Q: The target is glycerophosphodiester phosphodiesterase from Lactobacillales: MELKENETQAVPFKKLVKKYNLEDNIIVQAKNPEALEQLNDMFPDMPELALVDDDEEINRVLNLDYVDIIGANADLMNKENVKKAHDNDKDFNVWTLNSTDEIKEAIDLNVDSYFTNFTAKALTIEDNYR

The starting antibody Fv is: VH: QVELVQSGAEVKKPGESLKISCKGSGYNFAYNPTGWVRQAPGKGLEWMGEIQAMEGLIEYSPSFQGQVTISADKSISTAYLQWSSLKASDTAMYYCARIHENSGAMKYWGQGTLVTVSS VL: DIALTQPASVSGSPGQSITISCTGTSSDPGDELTFSWYQQHPGKAPKLMIYEDTNRLSGVSNRFSGSKSGNTASLTISGLQAEDEADYYCSSYSLSTGIIVFGGGTKLTVL

In silico complex, binder last:
């Protein structure tokens, strides 16, 4: 169950799509950590994504045990931030990647998933690049 | 605190069935996969497979496909490894671990369950 | 299909540096392998040291470093100490298959 219906599809790396069937999954996402905490109490099995726009917000959510995924603006996509997420048991998701170069960079950085407006293009790029 | 606690040691005879368990706590058990790793006495580590309980997605190592059954009960945050008919060669330490999907890294491990199969 | 080869044993003296190699093969040409390294002392569960080829886990000594060149991963331990005596396993993960494989393990002896 999403707090807000999102028309942009999350596109994990191709191998993970088979494993998670993410097109049918419900991910709870919000900027407000208190909303995520309340929903975690109600739906403890649903993955929760914290939306972040800068390094301060990343650092704030790293220690929240109810946050499963860091949903970062594309400007925050770099090796240091991905490592911070993984060191703290979080998946790193990036929004919104639409270009071939951005998607290739995400693959190289071990980003776990990304939102895109162009799902078919992104899956083709993943196939050809890896 | 992230913790994986396994069921206790087992002493069994060939042909008997067995189901061992791994309970994860301190994290979203349903979302994060649980893997099983075998270590026969004096031998190396072998990845057996994994389960993501949220969707019931199971992956087996080709070496263990059809040899064991991996399952989970997400309502109690517990993964299982099961044999329908044990063999002496199943004597080993069995670990569970939390897996990071995109890298295969196993940061958190259970304490291990020793299974001894002898006549 | 993935296979990982490690030397069965290596040895070194306190204060020296040693390197343990892990060479992977995959039946799928162009398959890129992601490597992890584990330390295991007798009677203990394995401990993750290095993940994603080069990333040292928080709390792991900076004497441990990982690298990768082509299909070969390396674990280097500098300033060797007695407590480093253990078994070391590489593992690989294939993004194309989702399969995890361990190497056969390397016994490190500190002389």
């Amino acid at each position: 169950m999403e707090l807000k219906e999102n028309e942009t599809q999350a596109v994990p790396f191709k191998k993970l799509v088979k494993k998670y069937n993410l097109e049918d999954n419900i991910i709870v996402q919000a900027k407000n950590p208190e909303a995520l905490e309340q929903l975690n109490d109600m739906f403890p099995d649903m993955p929760e994504l914290a939306l972040v726009d800068d390094d301060e917000e990343i650092n704030r959510v790293l220690n929240l045990d109810y946050v499963d995924i860091i949903g970062a603006n594309a400007d925050l996509m770099n090796k240091e931030n991905v490592k911070k997420a993984h060191d703290n048991d979080k998946d790193f998701n990036v929004w919104t990647l639409n270009s071939t170069d951005e998607i290739k960079e995400a693959i190289d950085l071990n980003v776990d998933s990304y939102f895109t407006n162009f799902t078919a293009k992104a899956l083709t790029i993943e196939d050809n690049y890896r | 605190q992230v913790e994986l606690v396994q069921s206790g040691a087992e002493v069994k005879k060939p042909g008997e069935s067995l189901k061992i368990s791994c309970k994860g706590s301190g994290y979203n058990f349903a979302y994060n996969p649980t893997g099983w790793v075998r270590q026969a006495p004096g031998k190396g580590l072998e990845w057996m497979g994994e389960i993501q309980a949220m969707e019931g997605l199971i992956e087996y190592s080709p070496s263990f496909q059809g040899q064991v059954t991996i399952s989970a009960d997400k309502s109690i945050s517990t993964a299982y490894l099961q044999w329908s008919s044990l063999k002496a060669s199943d004597t080993a330490m069995y670990y569970c671990a939390r897996i990071h999907e995109n890298s295969g890294a196993m940061k958190y491990w259970g304490q291990g369950t020793l299974v001894t199969v002898s006549s | 299909d993935i296979a990982l080869t490690q030397p069965a044993s290596v040895s070194g003296s306190p204060g020296q540096s040693i390197t343990i190699s892990c060479t992977g093969t995959s039946s799928d040409p162009g398959d890129e392998l992601t490597f992890s390294w584990y330390q295991q002392h007798p009677g203990k569960a394995p401990k993750l040291m290095i993940y994603e080829d080069t990333n040292r886990l928080s709390g792991v000594s900076n004497r441990f470093s990982g690298s990768k060149s082509g299909n070969t991963a390396s674990l280097t331990i500098s300033g060797l100490q007695a407590e480093d005596e253990a078994d070391y396993y590489c593992s690989s993960y294939s993004l194309s298959t989702g399969i995890i494989v361990f190497g056969g393990g390397t016994k490190l002896t500190v002389l």

A: All structures and outcomes here are a model's predictions, plausible but unconfirmed by measurement.

Q: Numbering each chain sequentially, what does arginine in place of heavy-chain His100 do?

A: Predicted affinity is higher, and this becomes the working design. In CDR-H3, histidine rests against target His86 and hydrogen-bonds to target Asp112. Arginine keeps that packing, forms salt bridges with target Asp91 and Asp112, and bonds to the target's Lys90 backbone. Its reach and positive charge probably suit this acidic patch.

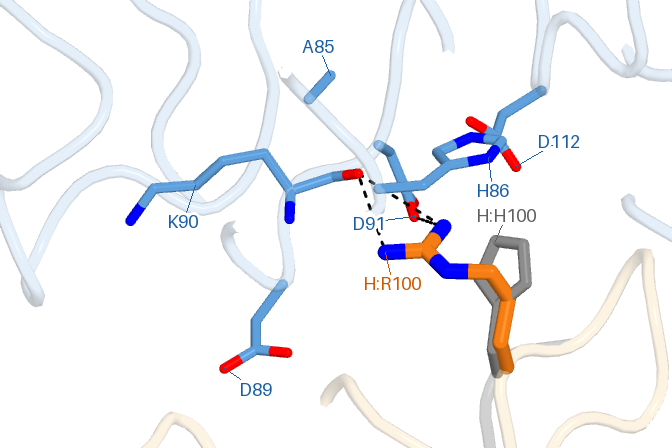
Arginine (orange) in place of heavy-chain His100 (gray), with target His86, Lys90, Asp91 and Asp112 (blue). Throughout, dashed lines are the polar contacts of just the one model drawn; only those that persist from model to model count as bonds in the text.

Q: And serine in place of neighboring heavy-chain Glu101?

A: The score is about level, so glutamate stays. It only brushes target Lys15 and Lys19, while serine, in a shifted pose, grazes target Asp112. Neither seems to contribute much.

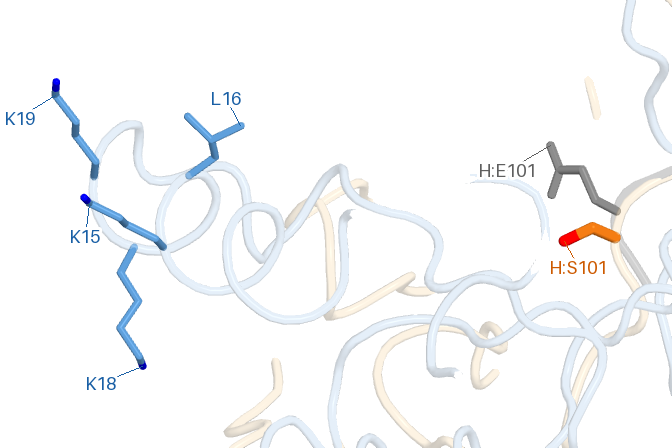
Serine in place of heavy-chain Glu101, with target Lys15, Leu16, Lys18 and Lys19.

Q: What about arginine in place of light-chain Glu32?

A: It is superior by the score and is kept. This CDR-L1 glutamate has no stable partner, whereas arginine makes a salt bridge with target Asp108, hydrogen-bonds to target Tyr129, and lies against that tyrosine and target Arg130. Reversing the charge apparently puts an idle position to use.

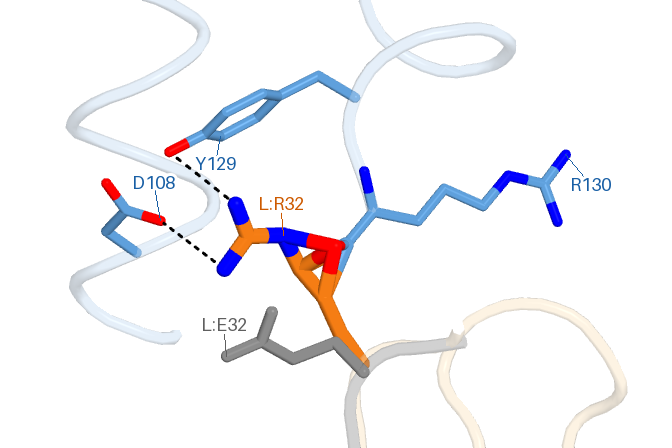
Arginine in place of light-chain Glu32, with target Asp108, Tyr129 and Arg130.

Q: How does phenylalanine in place of heavy-chain Lys107 fare?

A: Predicted affinity is far lower, so lysine remains. From CDR-H3, it bonds to the target's Asp87 backbone and pairs with the charge of target Asp89. Phenylalanine can do neither and hardly reaches target His86. Heavy-chain Tyr108 also loses its hydrogen bond to target Asp89, and a new salt bridge from heavy-chain Arg98 to that aspartate seems insufficient compensation.

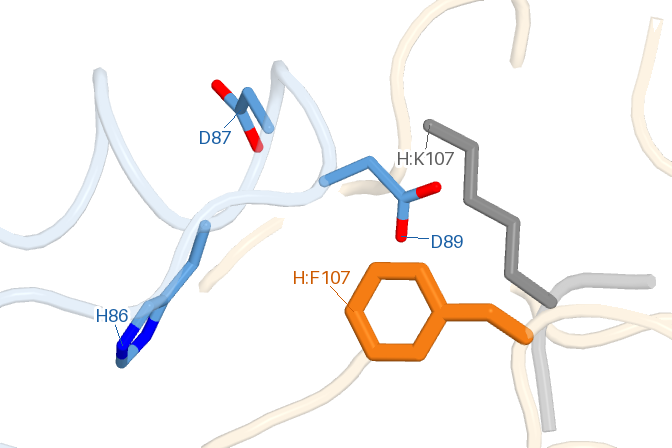
Phenylalanine in place of heavy-chain Lys107, with target His86, Asp87 and Asp89.

Q: What comes of methionine in place of light-chain Gly30?

A: Predicted affinity hardly moves, and the change is dropped. Both residues merely skim target Arg130 from CDR-L1, so the added side chain finds no new partner.

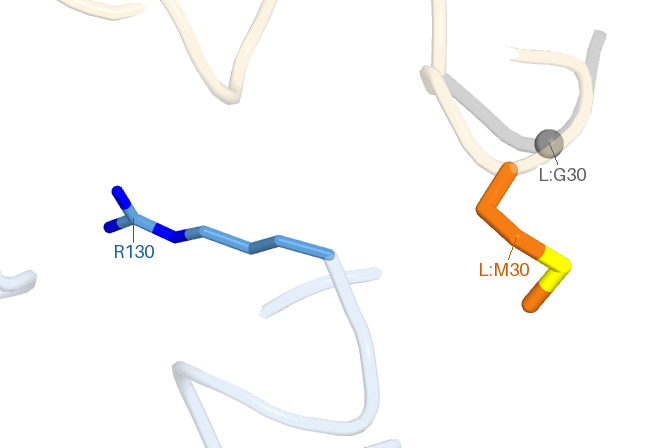
Methionine in place of light-chain Gly30, with target Arg130.

Q: And lysine in place of heavy-chain Arg100?

A: The two are comparable by the score, and arginine stays. Lysine gives up the hydrogen bonds to target His86 and the target's Lys90 backbone, but retains the packing and the salt bridges to target Asp91 and Asp112. This suggests that charge matters more than those hydrogen bonds.

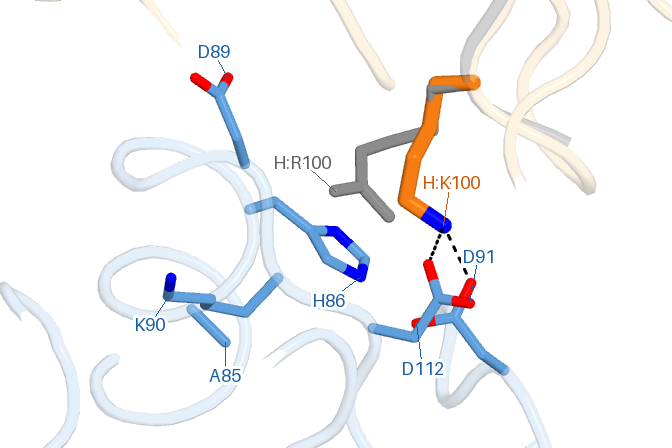
Lysine in place of heavy-chain Arg100, with target His86, Lys90, Asp91 and Asp112.

Q: What about serine in place of heavy-chain Arg100?

A: That is far inferior by the score and is set aside. The binder cannot be placed reliably, so its new contacts are unknown. Short, neutral serine presumably cannot bridge the target aspartates as arginine and lysine do.

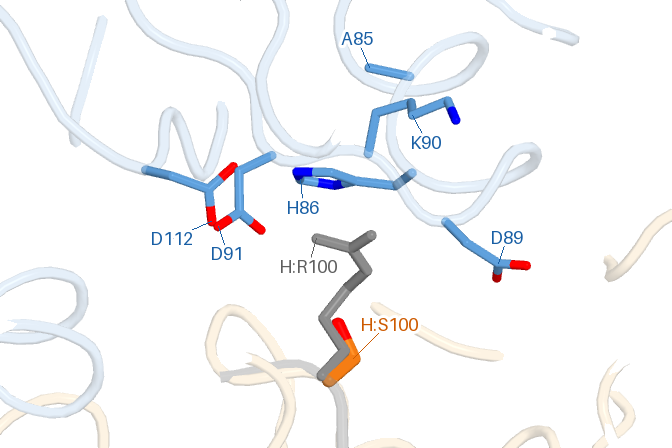
Serine in place of heavy-chain Arg100, with target His86, Asp91 and Asp112.

Q: The next round combines heavy-chain changes: asparagine in place of Tyr31, tryptophan in place of Leu57 and asparagine in place of Arg100. What happens?

A: Predicted affinity is much lower, and none is kept. In the working design, the CDR-H1 tyrosine sits against target Pro47, Asp68, Ile69 and Asp91, and the CDR-H2 leucine against target Lys18 and Lys19. The variant has no trustworthy pose. Losing arginine's salt bridges could be enough, judging by serine, but this round cannot apportion blame.

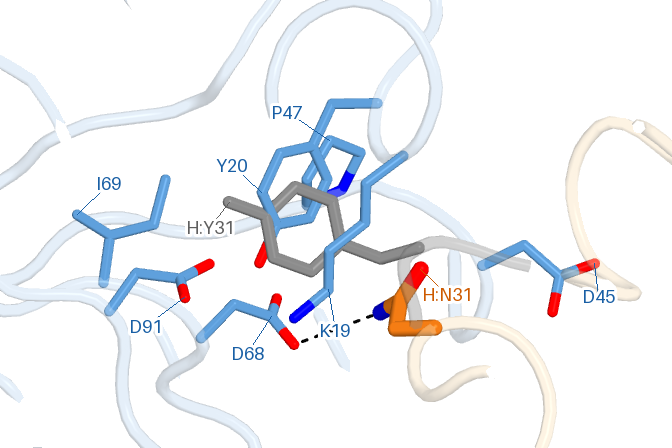
Asparagine in place of heavy-chain Tyr31, with target Pro47, Asp68, Ile69 and Asp91.

Q: How about leucine in place of heavy-chain Met54?

A: Superior by the score, it joins the working design. Both side chains meet target Pro47 from CDR-H2. Branched, less flexible leucine may fit the ring better, but the contacts do not explain the gain, and some elsewhere disappear, including a salt bridge between heavy-chain Glu101 and target Lys19.

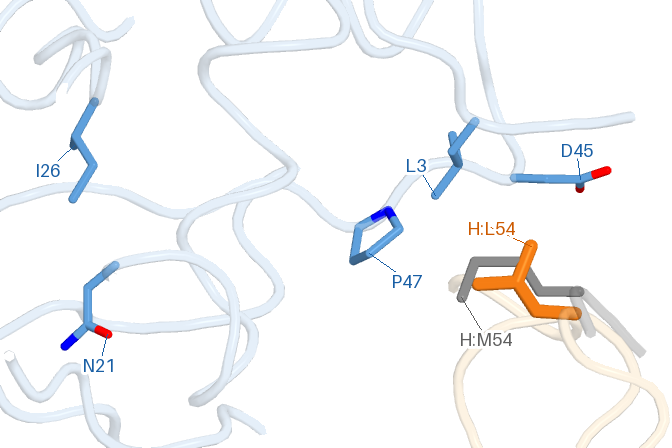
Leucine in place of heavy-chain Met54, with target Asp45 and Pro47.

Q: What does arginine in place of heavy-chain Tyr31 do?

A: It leaves predicted affinity far lower, so tyrosine is retained. Arginine gains a salt bridge to target Asp68 and leans on target Tyr20, but forfeits the ring's broad packing and the hydrogen bond to target Asp91. The pose moves, and heavy-chain Asn28 and Ala30 lose hold of target Asp45. Despite its acids, this site seems to prefer an aromatic ring to a positive charge.

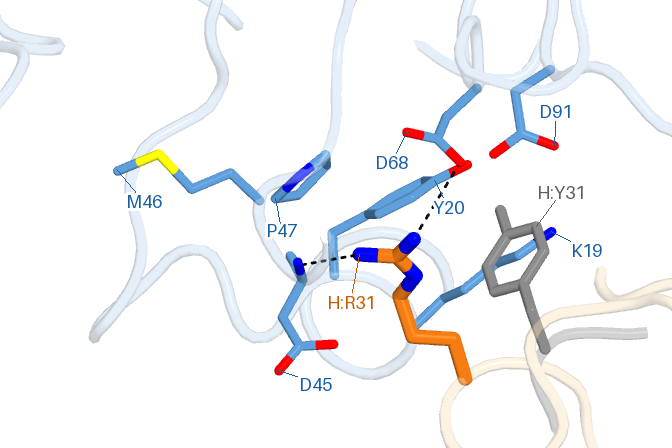
Arginine in place of heavy-chain Tyr31, with target Tyr20, Asp45, Pro47, Asp68 and Asp91.

Q: What follows from alanine in place of heavy-chain Glu101, arginine in place of light-chain Gly30 and isoleucine in place of light-chain Thr34?

A: Together they give higher predicted affinity, and all are carried forward. Alanine nestles against target Tyr20, where glutamate has no lasting contact, and heavy-chain Asn102 gains a hydrogen bond to target Asp112. The CDR-L1 positions only graze target Arg130 and Asn110, respectively, before and after. A better-seated CDR-H3 is plausible, but no single change can be credited.

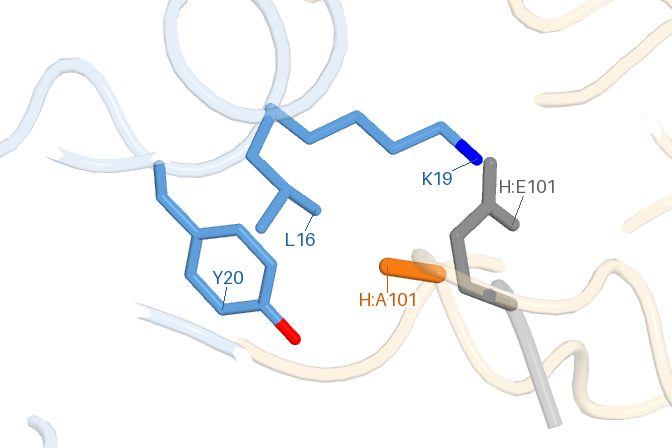
Alanine in place of heavy-chain Glu101, with target Leu16, Lys19 and Tyr20.

Q: And serine in place of light-chain Thr97?

A: The score is essentially unchanged, so threonine stays. This CDR-L3 position loses its backbone hydrogen bond to target Lys15, while light-chain Arg32 gains one to the target's Tyr129 backbone, perhaps offsetting the loss.

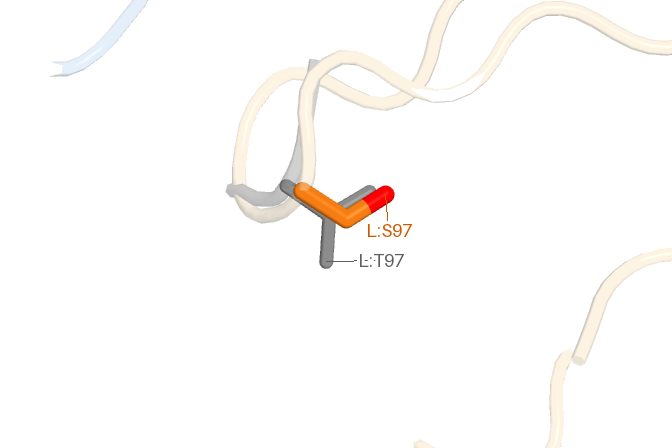
Serine in place of light-chain Thr97, with no target residue near enough to draw.

Q: What about glutamate in place of light-chain Arg30?

A: Predicted affinity is much the same, and arginine remains. Either residue scarcely meets target Arg130. Since even reversing the charge has little effect, this position appears tolerant.

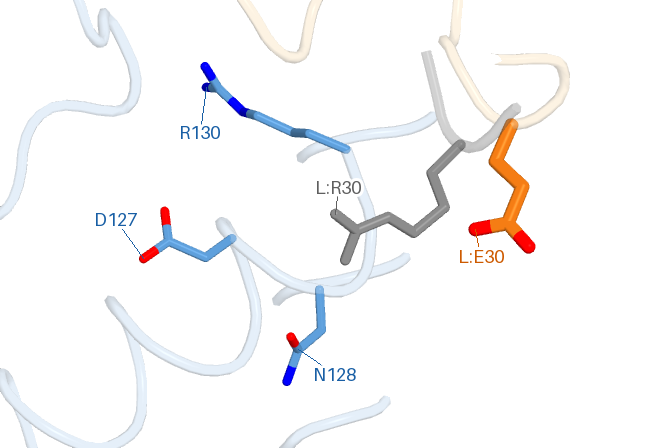
Glutamate in place of light-chain Arg30, with target Asp127, Asn128 and Arg130.

Q: How does isoleucine in place of heavy-chain Glu55 fare?

A: It is inferior by the score and is not adopted. The CDR-H2 glutamate lightly touches target Asn21, Leu22 and Ile26, while isoleucine presses against that asparagine. A hydrophobic group may suit this polar neighbor poorly, though the contacts leave the cause unclear.

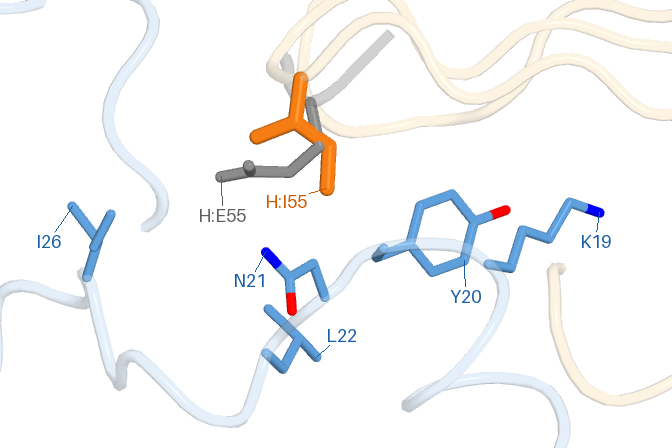
Isoleucine in place of heavy-chain Glu55, with target Asn21, Leu22 and Ile26.

Q: And tyrosine in place of heavy-chain Asn28?

A: Predicted affinity is lower, so CDR-H1 keeps asparagine. Tyrosine preserves the packing and backbone hydrogen bond at target Asp45, and extends over target Met46 and Pro47. However, heavy-chain Ala30, Tyr31 and Leu54 lose packing against target Asp45, Asp68 and Pro47, respectively. The larger ring may displace its neighbors.

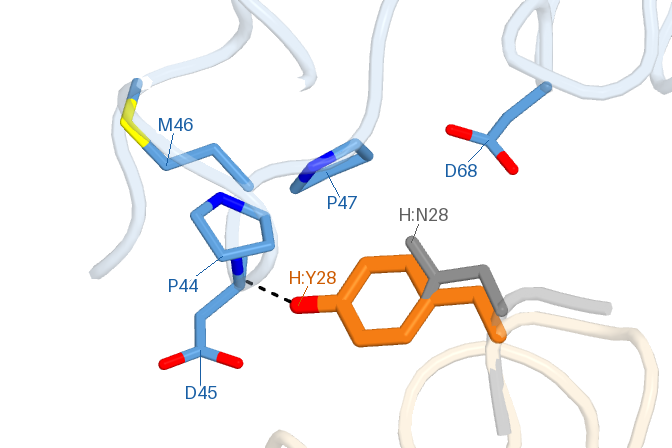
Tyrosine in place of heavy-chain Asn28, with target Asp45, Met46, Pro47 and Asp68.

Q: Which design ranks highest overall?

A: The working design with heavy-chain Leu54, Arg100 and Ala101 and light-chain Arg30, Arg32 and Ile34. It is far superior to the start by the score, and its interface is confidently predicted.

Its sequence is: VH: QVELVQSGAEVKKPGESLKISCKGSGYNFAYNPTGWVRQAPGKGLEWMGEIQALEGLIEYSPSFQGQVTISADKSISTAYLQWSSLKASDTAMYYCARIRANSGAMKYWGQGTLVTVSS VL: DIALTQPASVSGSPGQSITISCTGTSSDPRDRLIFSWYQQHPGKAPKLMIYEDTNRLSGVSNRFSGSKSGNTASLTISGLQAEDEADYYCSSYSLSTGIIVFGGGTKLTVL

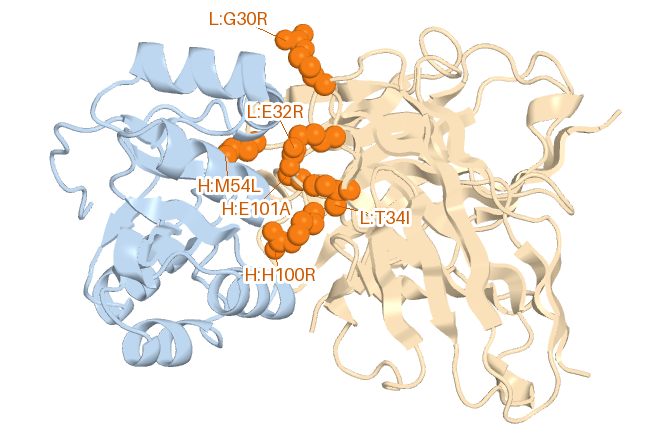
The final complex, with the target pale blue, the binder pale orange and side chains that differ from the start as orange spheres.

Q: What does this target want from a binder?

A: The predictions favor long, positive side chains at three acidic sites: arginine or lysine at heavy-chain 100 for target Asp91 and Asp112, lysine at heavy-chain 107 for target Asp89, and arginine at light-chain 32 for target Asp108. Around target Pro47 they favor close packing, with tyrosine at heavy-chain 31, leucine at heavy-chain 54 and a compact asparagine at heavy-chain 28. Light-chain 30 accepts varied residues, while heavy-chain Ala101 and light-chain Ile34 have support only in combination.

On the heavy chain, they argue against removing the charge at 100 or 107, trading the ring at 31 for arginine, adding tyrosine's bulk at 28, or putting isoleucine at 55.